# Nanobody replacements against a DRBM domain-containing protein from Amanita muscaria

## The site and the starting design

The target site poses a mixed chemical problem. Part of it is a helix that shows greasy side chains next to polar and acidic ones. The rest is mostly strand, rich in small, uncharged polar residues, with a few nonpolar side chains among them. A binder has to bury nonpolar surface in the right places and still satisfy the polar groups around them.

The target is a DRBM domain-containing protein from the mushroom Amanita muscaria; domains of this family typically bind double-stranded RNA. The binder is a nanobody, a single antibody domain that makes contact mainly through its three CDR loops. Each chain is numbered sequentially from its first residue, so the positions do not follow an antibody numbering scheme.

Target sequence: MSSQDQQQNQAQQVEHNRMWLNNFVQGRQLGNITYNDEENLQEQTWTATVQLNGTNIGTGQAGSKKGARENAAREGLAFLQSQHGN

Starting nanobody sequence: QVQLVETGGGLVQTGGSLRLSCKASGRISYILFMGWFRQAPGKERDFVAKISHSGSVTTYADSVKGRFTISRDNASNMVYLLMNNLKPEDTAVYYCAAEIVWLDSSGRARSETYWGQGTQVTVSS

Predicted structure:
């Protein structure tokens, strides 16, 4: 597998964090996932927070709304995994 | 059960630098954010900077952008505020804060913000 293929595979994995977070939450019946997005026009970035039943569990930033949500979901998933010992 | 202890405050001249430190200790589940607020005499407590658990998201008040840098130490539950090019208007008591999140026994996410006692920063002209 070339370095370019590995980089593209990593980018695709990052873009699936929302699905994995949802699957984790649904599979354990932990409740509902919602997102809040905020654009910083001066810096041309987006910041997203992800909530489980209204409580923030992760935050992410990226140049796009989708990317910020993916990064927030990665952190939210890491939090939930820390509570379950992975 | 969570205690935050700030250190590194003091007296410095305009244009100088200081580095504040804060250690979180006690029964710590997961620190979603750590950050700094400040309160000058007769004013409300104002946001200064915060940093996410992973360190990948930082947020600064407009008045400190480009001069202050927040960072956190891997696995030690420490947060730092490097303050460069200090001005008299930066004079305040600086408070460390941590937003801690956990799952309760019913599986619901809960959060709480804890505060330190504060450290004085005085910038002379």
């Amino acid at each position: 597998m070339s370095s370019q293929d590995q980089q593209q595979n990593q980018a695709q994995q990052v873009e699936h964090n929302r699905m994995w977070l949802n699957n984790f939450v649904q599979g354990r019946q932990l409740g509902n996932i919602t997102y809040n997005d905020e654009e910083n026009l001066q810096e041309q970035t987006w910041t997203a927070t992800v909530q489980l039943n209204g409580t923030n569990i992760g935050t992410g930033q990226a140049g796009s709304k989708k990317g910020a949500r993916e990064n927030a979901a990665r952190e939210g998933l890491a939090f939930l995994q820390s509570q379950h010992g992975n | 059960q969570v205690q935050l202890v700030e250190t590194g405050g003091g007296l410095v001249q305009t244009g100088g630098s200081l580095r504040l430190s804060c250690k979180a200790s006690g029964r710590i589940s997961y620190i979603l954010f750590m950050g700094w607020f400040r309160q000058a005499p007769g004013k409300e407590r104002d946001f200064v900077a915060k940093i996410s658990h992973s360190g990948s998201v930082t947020t600064y008040a407009d008045s400190v952008k480009g001069r202050f840098t927040i960072s956190r130490d891997n696995a030690s539950n420490m947060v730092y505020l490097l303050m460069n090019n200090l001005k008299p208007e930066d004079t305040a008591v600086y408070y460390c804060a941590a937003e801690i999140v956990w799952l309760d026994s019913s599986g619901r996410a809960r959060s709480e913000t804890y505060w330190g006692q504060g450290t004085q920063v005085t910038v002379s002209s």

All structures and binding outcomes on this page were computed, not measured in a laboratory.

In the starting model, the target's helix offered Glu75, Phe79, Leu80, Ser82 and Gln83. Binder Leu103 and Val101, both in CDR3, covered Phe79, and Leu103 also reached Leu80 and Gln83. In CDR1, Tyr30 lay against Phe79 and Ser82, while Ser29 hydrogen-bonded to Gln83. On the strands, CDR1 residues Leu32 and Phe33 covered Asn56, Ile57 and Thr59. Val57 of CDR2 sat over Thr59, Gly60 and Gln61, and Ala109 of CDR3 met Leu52 and Thr55. The backbone of Ser54 hydrogen-bonded to Glu75, and framework Lys65 formed a salt bridge with Glu43.

Each replacement below was made on the incumbent, the best-ranked design at that point.

## L103Q

Exchanging Leu103 in CDR3 for glutamine gave a mutant expected to be a weaker binder than the incumbent, which stayed unchanged. The original leucine rested on target residues Phe79, Leu80 and Gln83, and its backbone hydrogen-bonded to Gln83. Gln103 kept all of these contacts. Nearby, Tyr30 gained a hydrogen bond to the backbone of Glu75 and His53 moved against Glu75, but Tyr30 lost Ser82. The contact list therefore does not account for the lower rank. One plausible reason is that a polar amide is a poorer match than leucine for the greasy surface of Phe79 and Leu80.

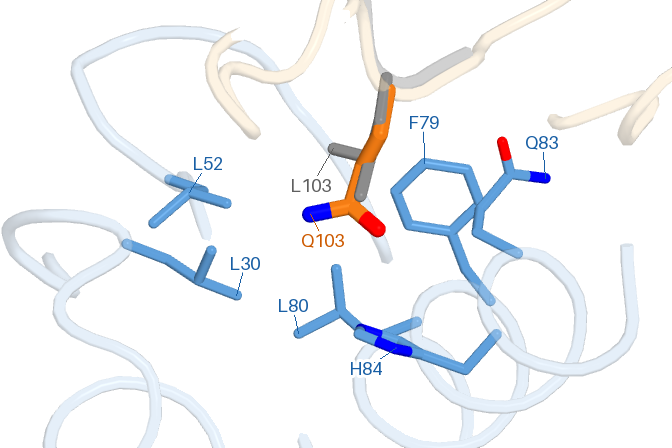
Close-up of L103Q, with the old side chain in gray, the new one in orange and target residues, including Phe79, Leu80 and Gln83, in blue. Dashes in these pictures mark polar contacts in a single prediction; some don't hold up in repeat predictions, and the text doesn't count them.

## L103N

With asparagine at the same position, the mutant ranked far lower than the incumbent, so Leu103 was retained. The model gave no reliable placement for Asn103, which means its contacts cannot be compared with those of the leucine over Phe79, Leu80 and Gln83. Asparagine is polar like glutamine but shorter, so it probably offered even less to this nonpolar patch.

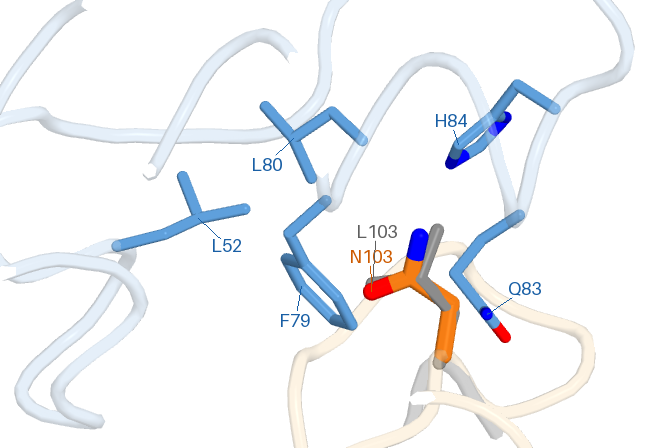
Close-up of L103N, with target residues Phe79, Leu80 and Gln83 among those drawn.

## S52N

This replacement in CDR2 was predicted to be helpful, and the mutant became the new incumbent. Ser52 had made only marginal contact with target residue Glu75. Asn52 lay against Glu75 and hydrogen-bonded to it, and its side chain also hydrogen-bonded to the backbone of Thr59. The backbone hydrogen bond from neighboring Ser54 to Glu75 was lost in this model. The longer amide side chain probably suited the spot because it could serve two polar partners at once, one on the helix and one on a strand.

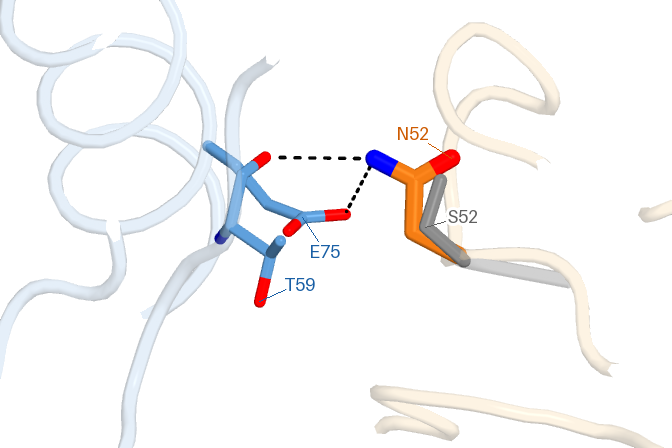
Close-up of S52N, with target residues Thr59 and Glu75.

## L32R

Putting arginine in place of CDR1 Leu32 was predicted to destabilize the complex severely, and the incumbent stood. Leu32 covered target residues Asn56 and Ile57. Arg32 still touched both and even added a hydrogen bond to the backbone of Asn56. Elsewhere, the backbone hydrogen bond from His53 to Glu75 disappeared. The extra bond evidently did not make up for the change in the prediction, perhaps because a charged side chain had taken the place of a nonpolar one beside Ile57.

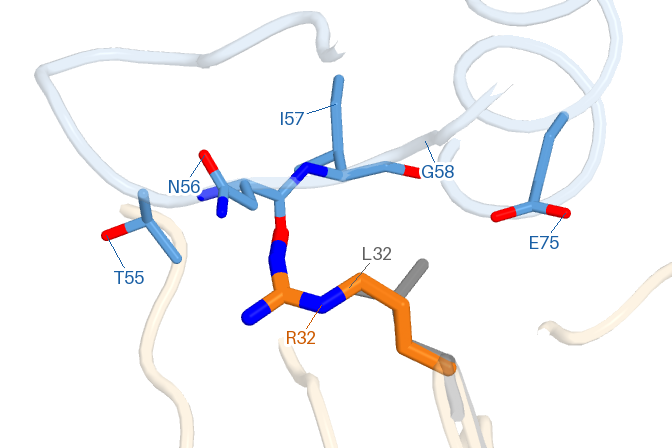
Close-up of L32R, with target residues Asn56, Ile57 and Glu75 among those drawn.

## N52Y

Here the newly gained Asn52 was replaced by tyrosine, and the modelled interface deteriorated; the incumbent kept its asparagine. Asn52 had hydrogen bonds to Glu75 and to the backbone of Thr59. Tyr52 lay against Thr59 but had no listed contact with Glu75 and neither hydrogen bond. Phe33 also lost its place against Thr59. The likeliest explanation is that aromatic surface on a threonine was a poor exchange for two polar interactions.

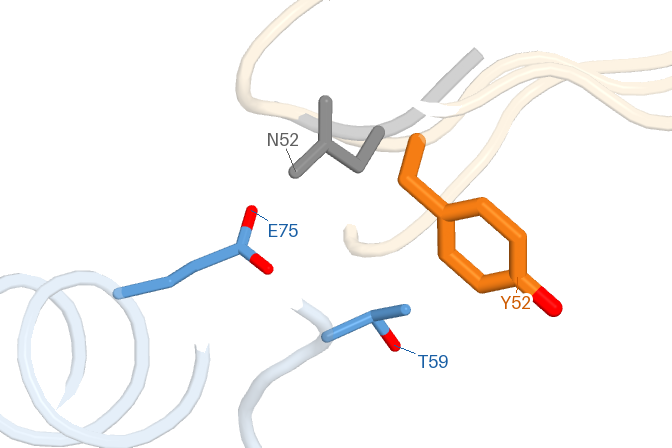
Close-up of N52Y, with target residues Thr59 and Glu75.

## F33I

Replacing CDR1 Phe33 with isoleucine gave a mutant expected to be a stronger binder, and it became the incumbent. The contacts do not show why. Phe33 had rested on target residue Thr59, whereas Ile33 made only slight contact with Asn56, so the listed interface shrank at this position. A smaller nonpolar side chain may simply have been easier to accommodate here, but that remains a guess.

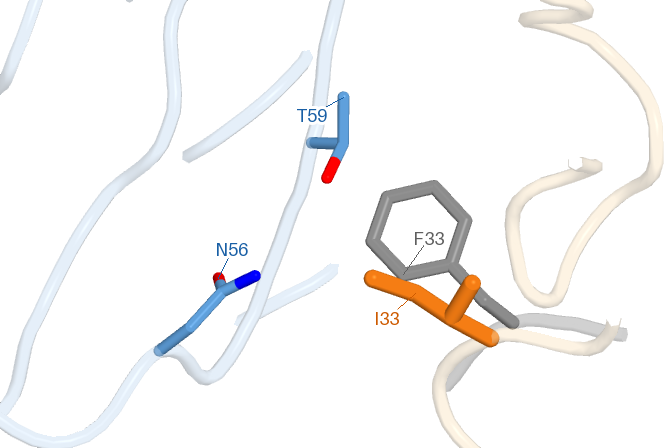
Close-up of F33I, with target residues Asn56 and Thr59.

## V57K

Lysine in place of CDR2 Val57 was predicted to be strongly harmful, and the mutant was not carried forward. Val57 covered target residues Thr59, Gly60 and Gln61. Lys57 kept Thr59 and Gln61, lost Gly60 and reached Thr47. The amount of contact was similar, but its character was not: a positive charge now lay among uncharged residues, with no salt bridge to offset it. That mismatch may explain the drop.

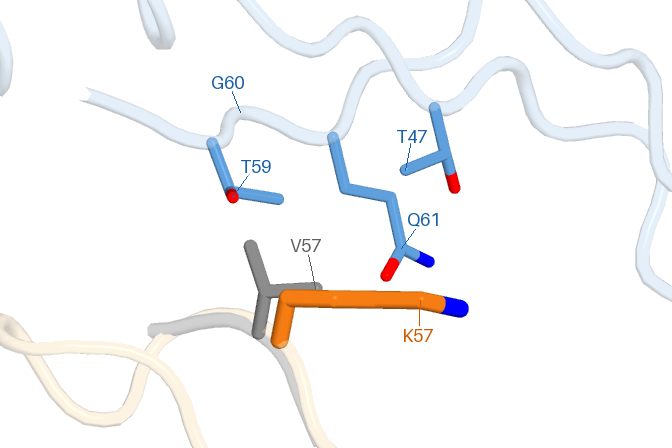
Close-up of V57K, with target residues Thr47, Thr59, Gly60 and Gln61.

## R110S

Changing CDR3 Arg110 to serine was predicted to be harmless. The mutant ranked level with the incumbent, which remained in place. Arg110 had only grazed target residue Thr55, and Ser110 did much the same. With so little contact on either side of the exchange, little was at stake for the long, charged side chain.

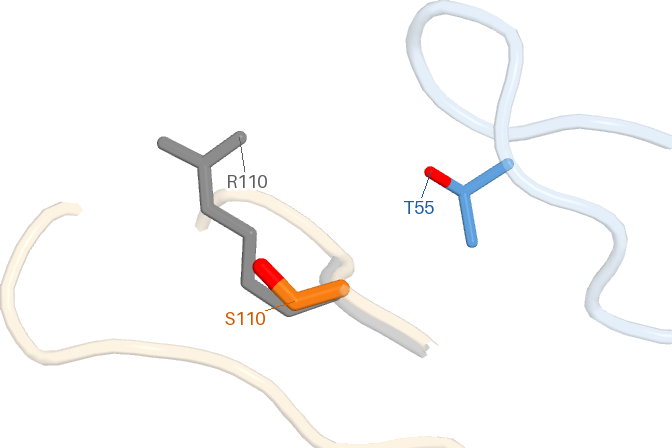
Close-up of R110S, with target residue Thr55.

## E99D

No real change was predicted when CDR3 Glu99 became aspartate, and the incumbent was kept. Glu99 made a marginal contact with target residue Asn56, and the shorter Asp99 had no lasting contact with the target. The negative charge was preserved, so this mutant tested only the length of the side chain, which seemed to matter little.

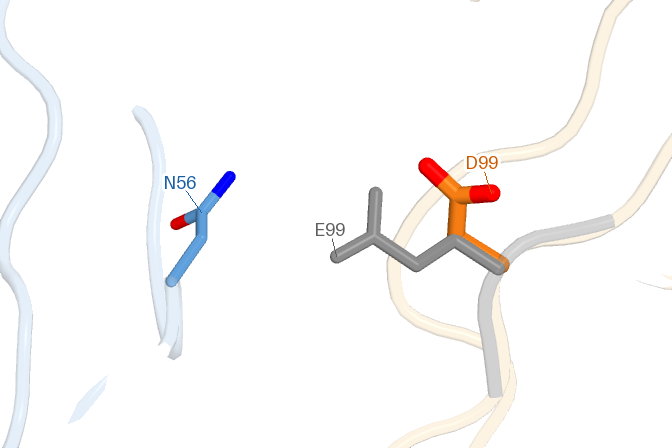
Close-up of E99D, with target residue Asn56.

## G107Y

Tyrosine at CDR3 position 107 left the predicted rank about where it was, and Gly107 stayed in the incumbent. The glycine had only light contact with target residues Leu30 and Leu52. Tyr107 settled against Leu30, and the salt bridge between binder Lys65 and target Glu43 appeared in this model. Neither addition brought a predicted gain. Contact at this edge of the site may have been worth little.

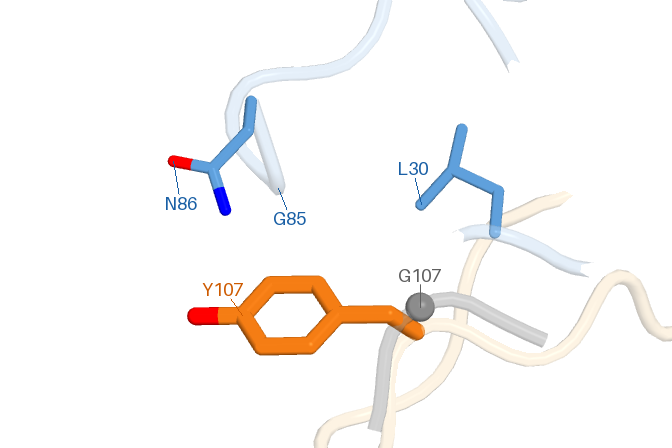
Close-up of G107Y, with target residues Leu30, Gly85 and Asn86.

## W102I

When CDR3 Trp102 gave way to isoleucine, the mutant ranked lower than the incumbent and was set aside. Both side chains made the same slight contacts, with target residues Phe79 and Gln83, so the contacts leave the result unexplained. Isoleucine is smaller and lacks the aromatic ring, and either loss could have mattered.

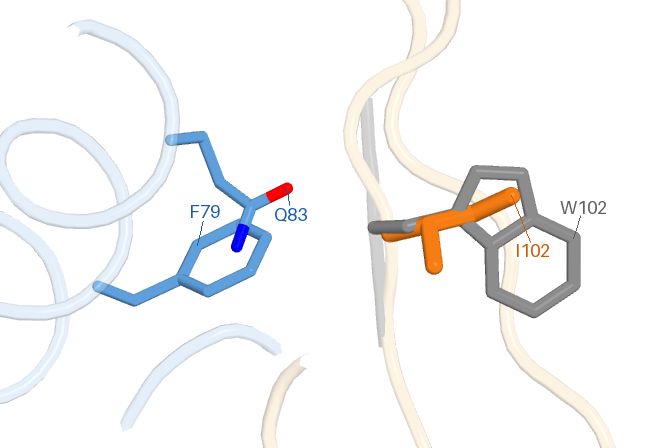
Close-up of W102I, with target residues Phe79 and Gln83.

## G107W

A still larger aromatic side chain at position 107 was also predicted to be neutral, and the incumbent again kept its glycine. Trp107 rested on target residues Leu30 and His84, where Gly107 had only brushed Leu30 and Leu52. As with tyrosine, more surface contact brought no predicted benefit, which fits the idea that this edge contributed little.

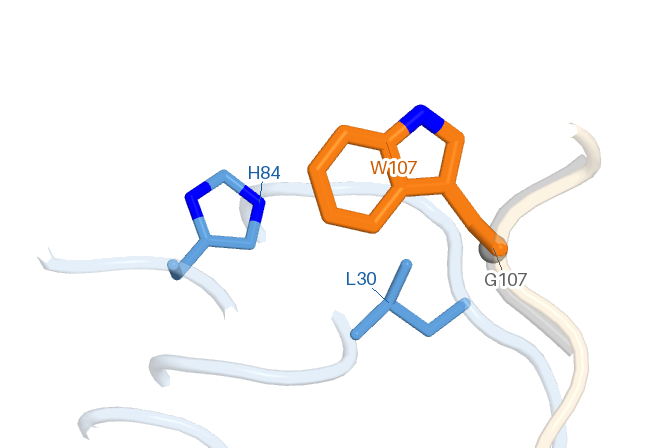
Close-up of G107W, with target residues Leu30 and His84.

## R110W

Tryptophan at CDR3 position 110 was predicted to weaken binding greatly, and Arg110 was kept. At the position itself almost nothing changed: arginine and tryptophan both made only slight contact with target residue Thr55. The losses were elsewhere. Tyr30 no longer lay against Ser82, and Leu103 gave up both Leu80 and its backbone hydrogen bond to Gln83. Since serine had been tolerated here, the arginine itself was probably not essential; the bulk of tryptophan may have disturbed the rest of the interface.

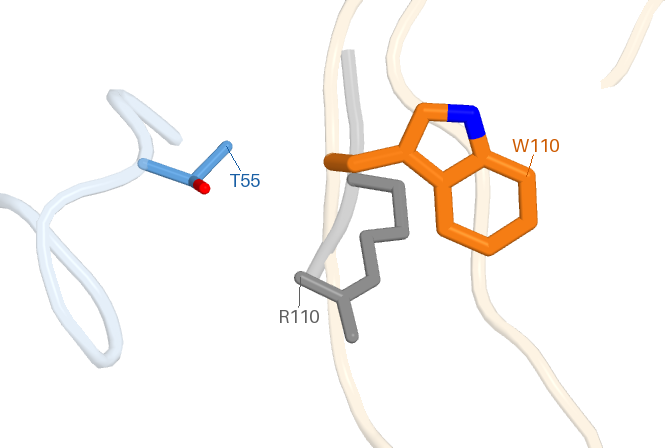
Close-up of R110W, with target residue Thr55.

## V57T

Threonine in place of Val57 was expected to bind more weakly than the incumbent, so the valine remained. Thr57 hydrogen-bonded to the backbone of target residue Gln61 and still lay against that residue, but it lost Thr59 and Gly60. The salt bridge between Lys65 and Glu43 also appeared, without rescuing the rank. Threonine is close to valine in size but more polar, so the loss of nonpolar contact probably outweighed the new hydrogen bond.

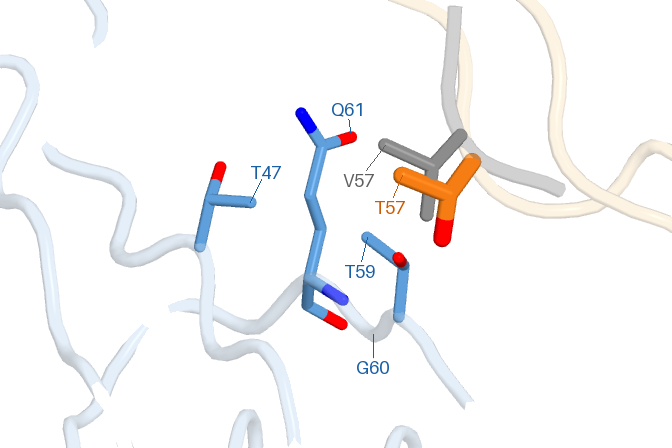
Close-up of V57T, with target residues Thr47, Thr59, Gly60 and Gln61.

## R108S

Serine at CDR3 position 108 was predicted to be harmless, with no meaningful shift in rank, and the incumbent stayed as it was. Arg108 had made only a faint contact with target residue Asn53, and Ser108 made no steady one. Removing the charge cost nothing noticeable in the prediction, in keeping with how little the arginine had touched.

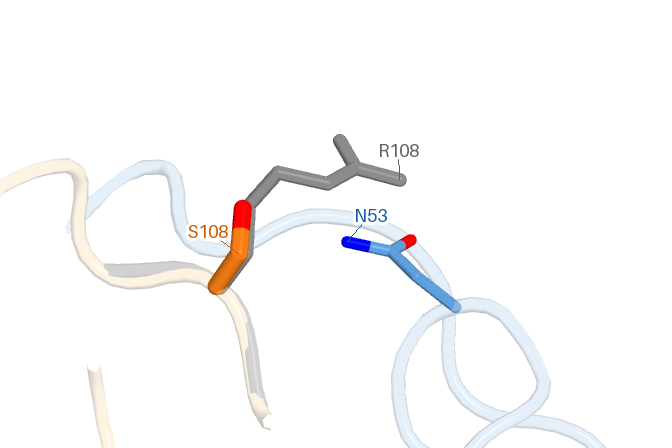
Close-up of R108S, with target residue Asn53.

## N52Y with Ile33 in place

The tyrosine replacement was made again, this time on the incumbent carrying Ile33, and it was predicted to be severely harmful. Asn52 was kept. As before, Tyr52 lay against target residue Thr59 while the hydrogen bonds to Glu75 and to the backbone of Thr59 were lost, along with the contact with Glu75. The drop was larger than on the Phe33 background, and the contacts do not show why. The shared result again suggests that the asparagine's polar interactions were hard to replace with an aromatic ring.

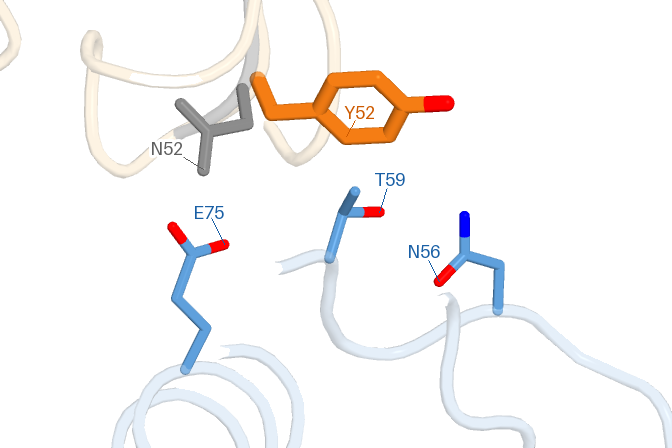
Close-up of N52Y on the Ile33 background, with target residues Asn56, Thr59 and Glu75.

## The best-ranked design

The overall best design carried two replacements, S52N and F33I, and was predicted to be a far stronger binder than the starting nanobody. In its model, Asn52 kept its interactions with Glu75 and Thr59, and the backbones of His53 and Ser54 also hydrogen-bonded to Glu75. Leu32, Val57, Val101, Leu103 and Ala109 held the nonpolar contacts, with Tyr30 against Phe79 and Ser82.

Best-ranked nanobody sequence: QVQLVETGGGLVQTGGSLRLSCKASGRISYILIMGWFRQAPGKERDFVAKINHSGSVTTYADSVKGRFTISRDNASNMVYLLMNNLKPEDTAVYYCAAEIVWLDSSGRARSETYWGQGTQVTVSS

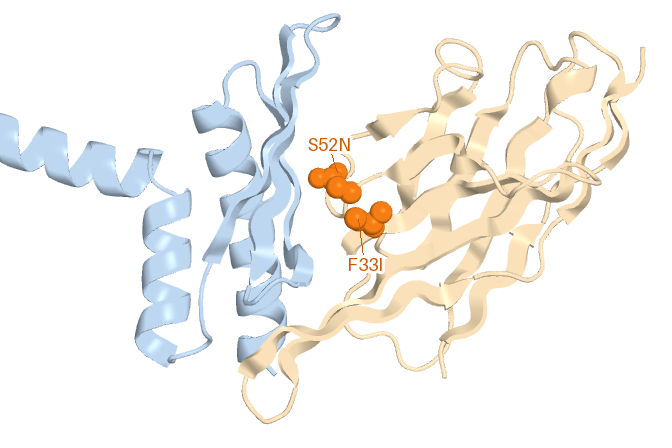
The whole complex, with the target in pale blue, the binder in pale orange and the side chains that differ from the start as orange spheres.

## What this target wants from a binder

The predictions favor nonpolar side chains at three binder positions. Leucine at 103 suited the target's Phe79 and Leu80 better than glutamine or asparagine did. Leucine at 32 was far preferred to arginine beside Ile57, and valine at 57 outranked both lysine and threonine over Thr59, Gly60 and Gln61. At 57 and 32, a new hydrogen bond did not make up for a polar or charged replacement.

Position 52 calls for a compact polar side chain that can reach both Glu75 and the backbone of Thr59. Asparagine did this, while serine ranked below it and tyrosine failed on two backgrounds. At 33, isoleucine was preferred to phenylalanine, for reasons the contacts do not reveal. Trp102 also seems worth keeping, although only isoleucine was tried in its place.

The outer part of CDR3 was more forgiving. Aspartate at 99, serine at 108 or 110, and large aromatics at 107 changed little, so the predictions give no reason to expect much from these positions. The exception was tryptophan at 110, which is best avoided. More contact was not a reliable guide to a better rank; the character of the side chain and its effect on neighboring contacts deserve equal attention.